Designing a minibinder against a polymerase beta-like nucleotidyltransferase

A tryptophan on one of the target's helices was the landmark of this site, with a tyrosine, a histidine and a methionine along the same stretch. Strands and loops carrying both greasy and charged side chains made up most of the rest. The target was a polymerase beta nucleotidyltransferase domain-containing protein from Actinomycetota, and the binder was a helical protein of 86 residues. All structures and binding outcomes here were computed, and none was measured experimentally.

Target sequence: MTALAEASLTLKERQVLDLLVPELRNVFGPRLRSVWLYGSRARGETPHAESDVDLLVVLDRRSMDEDHRVYDVVWNSAEEVGASPVFFSTLVYDVDRIAQRREIRSFFIQEVDRDKIVLYGEA

Starting binder: SKLLRKLSELVRETKRSNLDRREKEALERKLRRARRKVRKYEEDDDADEDEVEDFLRRVAGLISVAARLLGVDYYYFVNYILSRYI

Folding the sequences together gives this model.
């Protein structure tokens, strides 16, 4: 029994993630360190009408162009499945930001680390 | 501010759009919520800079999705937001 199977994702949302993660790996290669599902969906909470599928993408280095590339991957994956991109929310960190947020014990990163489901890469 | 004006533009465009009802309602609500929080942060001298950064980066993503659905220009404005946090 896997944690992802217990996430509160619809079939279409799961299909989006199944396309999205390999495409992020294709676009970024070894620069892609992690992809995490977090938030209410990772906790298995029943989605309400505006609930997002919350994704955190960790790259070894981040730039403005790389944020746009992540947005494009999410958009294209949703469109391919026939899902709405409105319900996917992404945040892109680099490894230094992950380390800094963990070091200061940010409330946000502590909740992410508690609840996250690792879709790819490191915890 | 320019960000509040952009979010207001996107709310108006969402309301007049031909998006399906579920998508339109969700997008409008997300944009209005983002606008309220931007206003709150602009008025709050004590806001945590890292929390504001993460929020504004999520807003950039929201604007990207909204503008693409609505056929509105966005790339330069999203870059404006993102460049502040590189």
């Amino acid at each position: 029994m896997t944690a992802l199977a217990e996430a509160s994702l619809t079939l279409k949302e799961r299909q989006v993630l199944d396309l999205l993660v390999p495409e992020l790996r294709n676009v970024f290669g070894p620069r892609l360190r992690s992809v995490w599902l977090y938030g209410s969906r990772a906790r298995g909470e029943t989605p309400h009408a505006e609930s997002d599928v919350d994704l955190l993408v960790v790259l070894d280095r981040r730039s403005m162009d790389e944020d746009h590339r992540v947005y494009d991957v999410v958009w294209n994956s949703a469109e391919e499945v026939g899902a709405s991109p409105v319900f996917f929310s992404t945040l892109v960190y680099d490894v230094d930001r992950i380390a800094q947020r963990r070091e200061i014990r940010s409330f946000f990163i502590q909740e992410v680390d508690r609840d996250k489901i690792v879709l790819y890469g490191e915890a | 501010s320019k960000l509040l004006r952009k979010l207001s533009e996107l709310v108006r465009e969402t309301k007049r759009s031909n998006l399906d009802r579920r998508e339109k309602e969700a997008l409008e609500r997300k944009l209005r919520r983002a606008r309220r929080k931007v206003r709150k942060y602009e008025e709050d001298d004590d806001a945590d800079e890292d929390e504001v950064e993460d929020f504004l980066r999520r807003v950039a993503g929201l604007i990207s999705v909204a503008a693409r659905l609505l056929g509105v220009d966005y790339y330069y404005f999203v870059n404006y937001i993102l460049s502040r946090y590189i």

Below, a letter with a number, such as W75, always denotes a target residue, while binder residues are given by position. Each candidate was built from and compared with the parent, the best design up to that point.

The first candidate changed A to V at position 60, which grazed Y71, and L to A at position 82, which lay against M64 and D67. Predicted binding was reduced. The valine made only glancing contacts, and the alanine kept M64 but lost D67, so the shorter side chain probably left this patch less well covered.

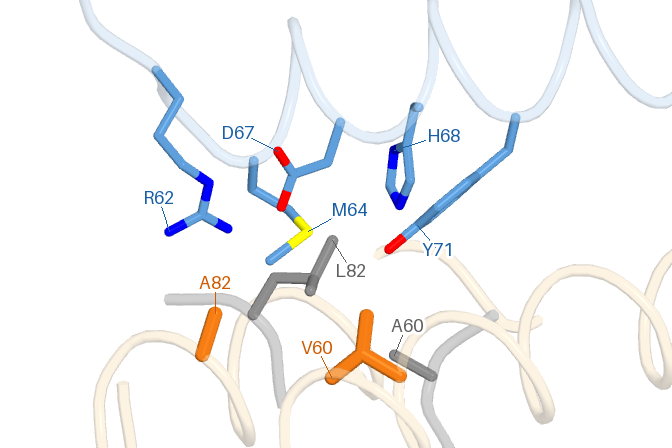
A to V at 60 and L to A at 82 near M64, D67 and Y71, with old side chains gray, new ones orange and target residues blue. These views use one predicted model apiece and draw its polar contacts as dashes; the text goes by what most predictions agree on, which may be fewer bonds.

Next came E to I at position 23, E to K at 53 and N to Q at 79. The old residues had hydrogen-bonded to S84, paired with R97 and hydrogen-bonded to H68, respectively. The modelled interface deteriorated. All those polar links disappeared, although the glutamine found D65. Placing a lysine beside the positive R97 was a plausible cost.

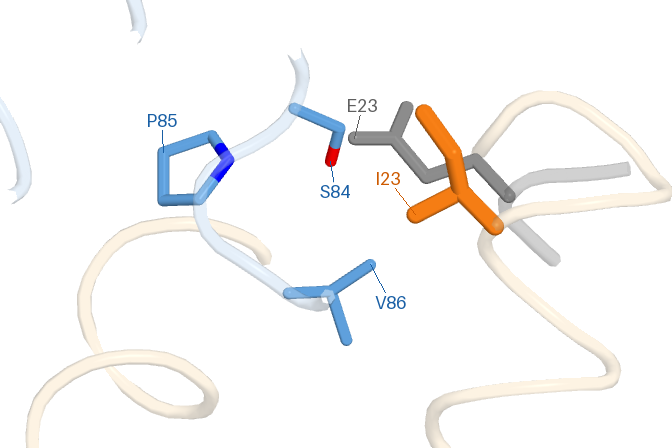
E to I at 23, with S84, P85 and V86.

The third candidate combined R to F at position 22, R to V at 57 and N to L at 79. These had, in turn, rested on F87, hydrogen-bonded to the V92 backbone and hydrogen-bonded to H68. Predicted affinity decreased. The phenylalanine found no stable partner, and although the valine reached L91 and Y71, neither hydrogen bond survived. Greasy side chains apparently could not replace them.

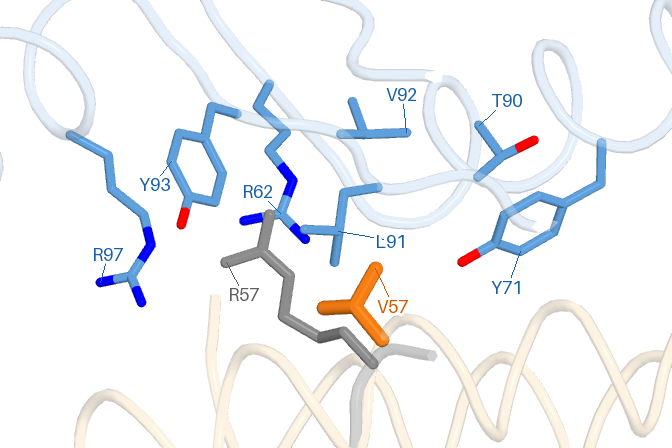
R to V at 57, with R62, Y71, L91 and V92.

In the fourth, R to Q at position 68 and L to I at 69 altered residues lying against W75, the arginine also pairing with D72. S to G at 83 altered a neighbor of M64. Predicted binding was reduced. The glutamine and glycine only brushed their former partners, and the isoleucine turned to P85. Uncovering the tryptophan and losing the salt bridge probably both mattered.

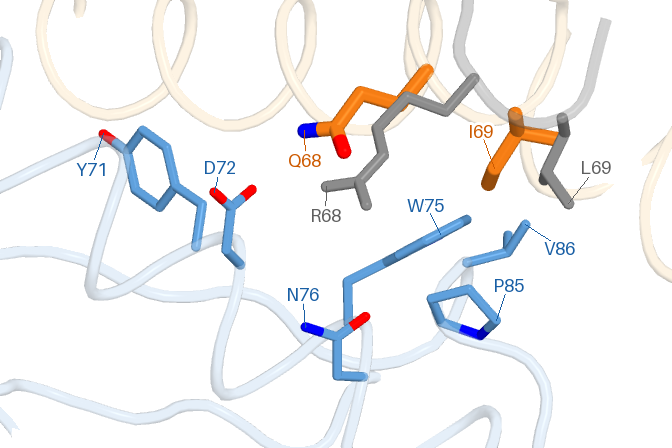
R to Q at 68 and L to I at 69, with D72, W75 and P85.

The fifth changed R to N at position 22, beside F87, and E to R at 23, which touched S84 and V86. Predicted binding was essentially unchanged, and the parent stayed. The asparagine made no lasting contact, and the arginine touched S84 without a hydrogen bond, suggesting that this end of the second helix contributed little.

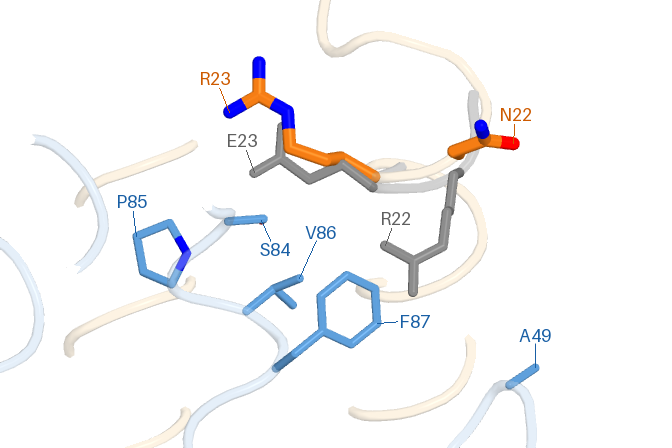
R to N at 22 and E to R at 23, with S84, V86 and F87.

The sixth made D to E at position 54, S to F at 64 and S to R at 83. The aspartate had engaged L91, Y93 and R97, while the serines had skimmed Y71 and touched M64, respectively. The modelled interface improved, and this became the parent. The glutamate moved to F108, the arginine stayed on M64, and the phenylalanine spread across Y71, D72 and W75. A ring filling space between target aromatics was an attractive explanation, though no change was tested alone.

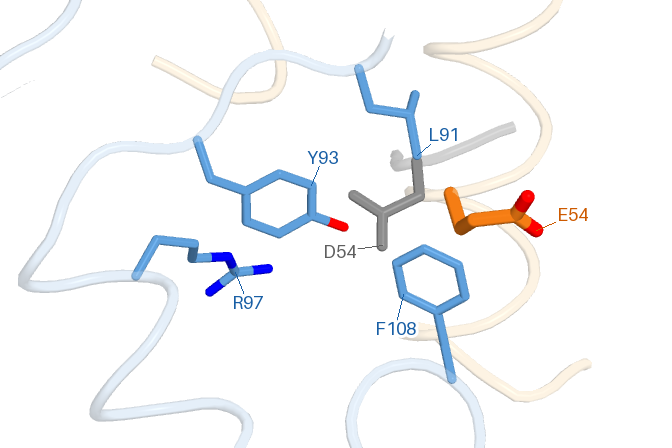
D to E at 54, with L91, Y93, R97 and F108.

The seventh brought E to D at position 53, paired with R97; V to I at 65, against P85 and V86; and N to D at 79, against M64 and H68. Predicted affinity decreased. Those contacts all persisted and the isoleucine added W75, so the contacts did not explain the result.

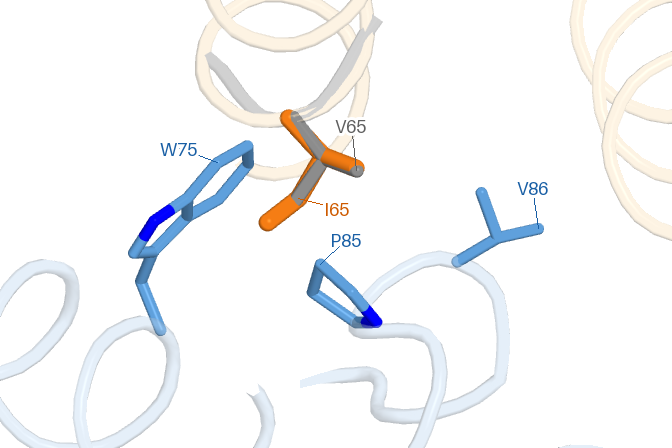
V to I at 65, with W75, P85 and V86.

The eighth changed R to K at position 57 and V to I at 78. The arginine had bonded to the V92 backbone and touched Y93, close to the like-charged R62, and the valine had met H68. Predicted binding was improved, and both changes were carried forward. The lysine kept the backbone bond but left Y93, while the glutamate at 53 settled against Y93 and R97. A slimmer cation may have made room for it, or the larger isoleucine may have fitted H68 better.

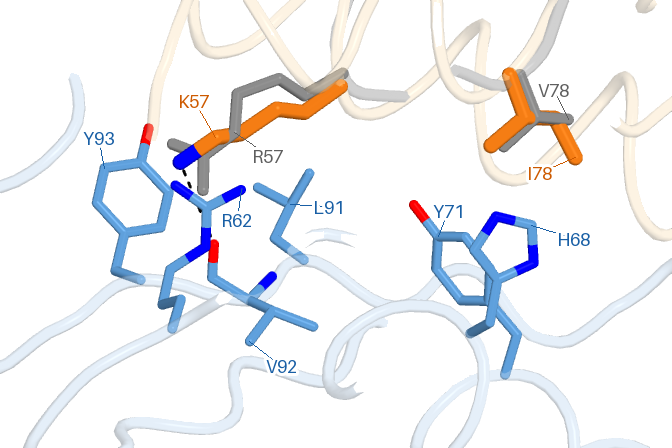
R to K at 57 and V to I at 78, with R62, H68, V92 and Y93.

The ninth changed D to W at position 50, which paired with R101 and hydrogen-bonded to S106, and L to G at 82, the contact for M64 and D67. The modelled interface deteriorated sharply. The tryptophan lay against R101 and I104 without either polar link, and the glycine scarcely reached M64. Two separate patches had probably been weakened at once.

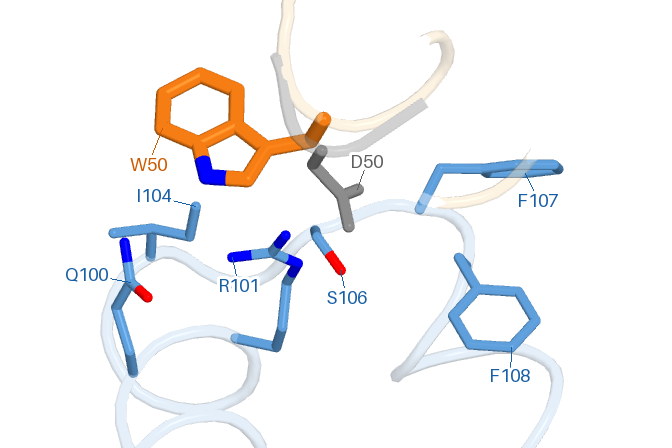
D to W at 50, with R101, I104 and S106.

The tenth made R to D at position 29, K to R at 30 and R to E at 58. The old residues had formed salt bridges with E50, D52 and D54, respectively, and the last also hydrogen-bonded to Y38 and S89. Predicted affinity fell steeply. The new arginine kept D52, but the aspartate faced the like-charged E50 and the glutamate retained only L91. Reversing charges against this acidic surface was the likely cause.

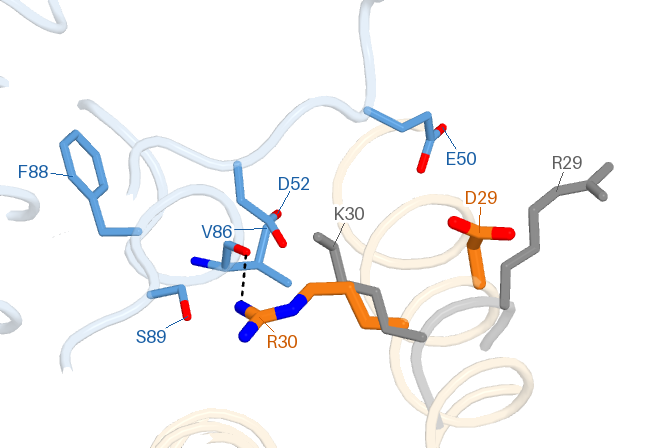
R to D at 29 and K to R at 30, with E50, D52 and V86.

The eleventh changed R to F at position 22, on F87, and D to E at 50, the partner of R101 and S106. Predicted binding held about level, leaving the parent in place. The phenylalanine kept F87, and the glutamate touched R101 and I104 without the earlier polar links, which suggested that those links were dispensable.

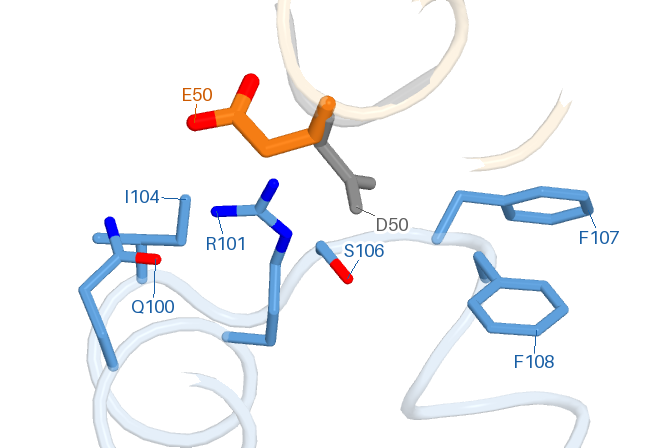
D to E at 50, with R101, I104 and S106.

The twelfth also made D to E at position 50, again replacing the partner of R101 and S106. It added A to L at 60, at the edge of Y71, and L to S at 82, over M64 and D67. Predicted binding was reduced. The glutamate preserved the aspartate's contacts and the leucine gained Y71, but the serine only skimmed M64. Shrinking position 82 was again a suspect, though crowding at 60 could not be excluded.

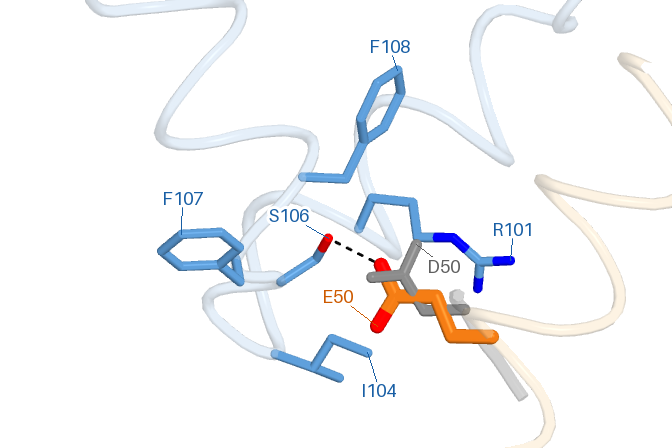
D to E at 50, with R101, S106 and F108.

The thirteenth joined D to E at position 50, by R101 and S106, with V to I at 65, by P85 and V86, and V to M at 72, which had no consistent target contact. Predicted affinity was about the same, and the parent was retained. The glutamate lost its polar links, the isoleucine added W75, and the methionine stayed unengaged. This hinted that the seventh candidate had suffered from position 53 or 79 instead of 65.

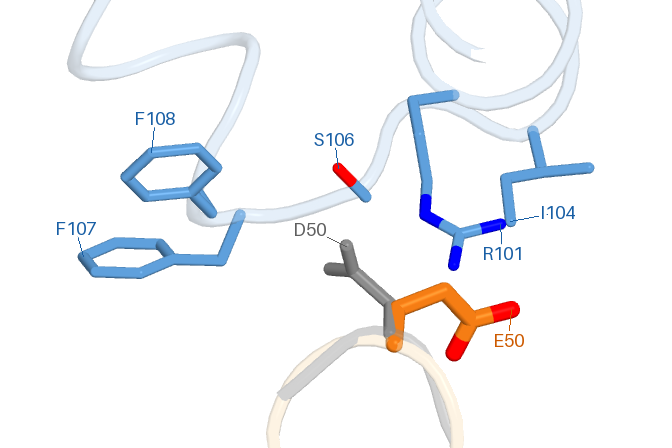
D to E at 50, with R101, I104 and S106.

The fourteenth changed R to E at position 22, against F87, and K to R at 57, bonded to the V92 backbone. The modelled interface deteriorated. The glutamate made only faint contact with F87. The arginine kept the bond but sat near both R62 and R97, and position 53 lost Y93. Since position 22 had tolerated other residues, this pointed toward a preference for lysine at 57 without proving it.

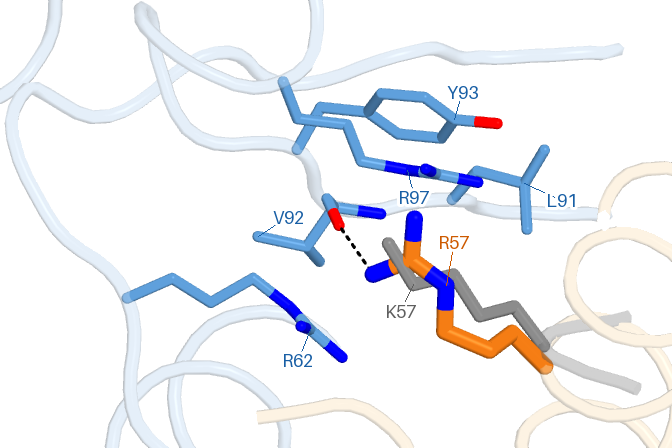
K to R at 57, with R62, V92, Y93 and R97.

The fifteenth made F to R at position 64, which covered Y71, D72 and W75, and R to F at 68, which paired with D72 beside W75. Predicted binding was greatly reduced. The new arginine took over the salt bridge and the phenylalanine touched W75, E79 and P85, while positions 30 and 50 lost hydrogen bonds. Similar chemistry in exchanged places evidently did not suffice, perhaps because it shifted the whole binder.

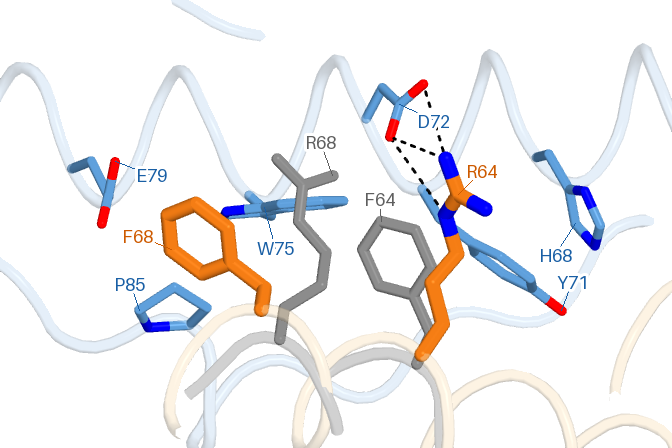
F to R at 64 and R to F at 68, with Y71, D72, W75 and E79.

The sixteenth combined E to Q at position 23, K to H at 30 and E to D at 54. The old residues had bonded to S84, paired with D52 and lain against F108, respectively. Predicted affinity decreased markedly. The glutamine kept its S84 bond, the histidine offered D52 only a hydrogen bond, and the aspartate left F108 for Y93, R97 and R101. Losing the positive charge at 30 or the reach at 54 could have outweighed those new salt bridges.

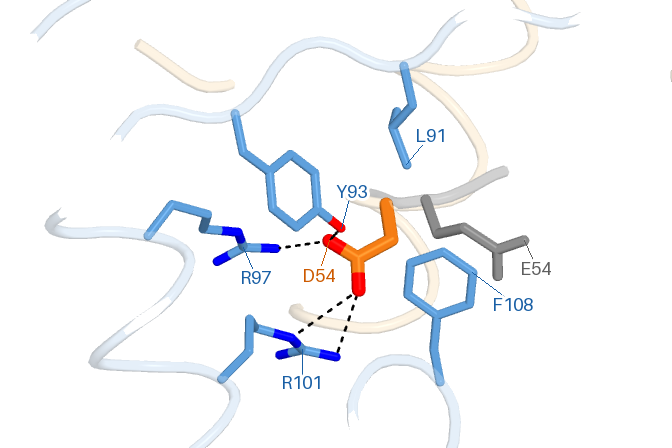
E to D at 54, with Y93, R97, R101 and F108.

The best design overall was the eighth candidate, with a confidently modelled interface and far better predicted binding than the start. It carried D to E at position 54, R to K at 57, S to F at 64, V to I at 78 and S to R at 83.

Final binder: SKLLRKLSELVRETKRSNLDRREKEALERKLRRARRKVRKYEEDDDADEDEVEEFLKRVAGLIFVAARLLGVDYYYFINYILRRYI

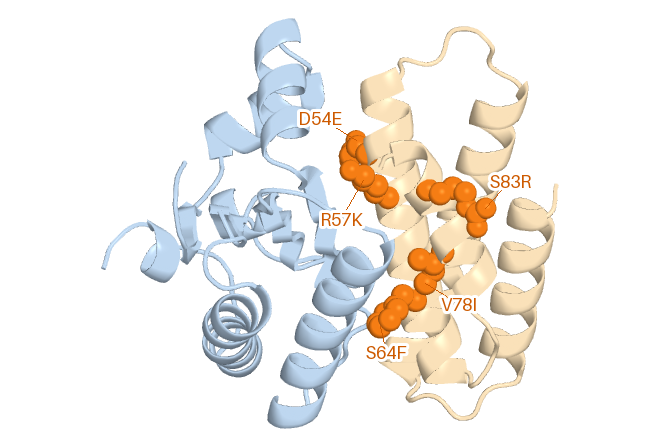
The final complex, with the target pale blue, the binder pale orange and side chains that differ from the start as orange spheres.

Because changes always came in groups, preferences at single positions remained inferences. Around Y71, D72 and W75, the predictions favored an aromatic ring at position 64, arginine at 68 and leucine at 69. Along M64 and H68, they favored isoleucine at 78, asparagine at 79 and leucine at 82. They also favored basic residues at 29, 30 and 58 facing the target's acids, glutamates at 53 and 54 toward R97 and F108, and lysine at 57 to bond with the V92 backbone. Positions 22 and 23 appeared permissive, and 50 accepted either acid. The predictions argued against shrinking position 82, exchanging the residues at 64 and 68, and placing acids opposite E50 and D54.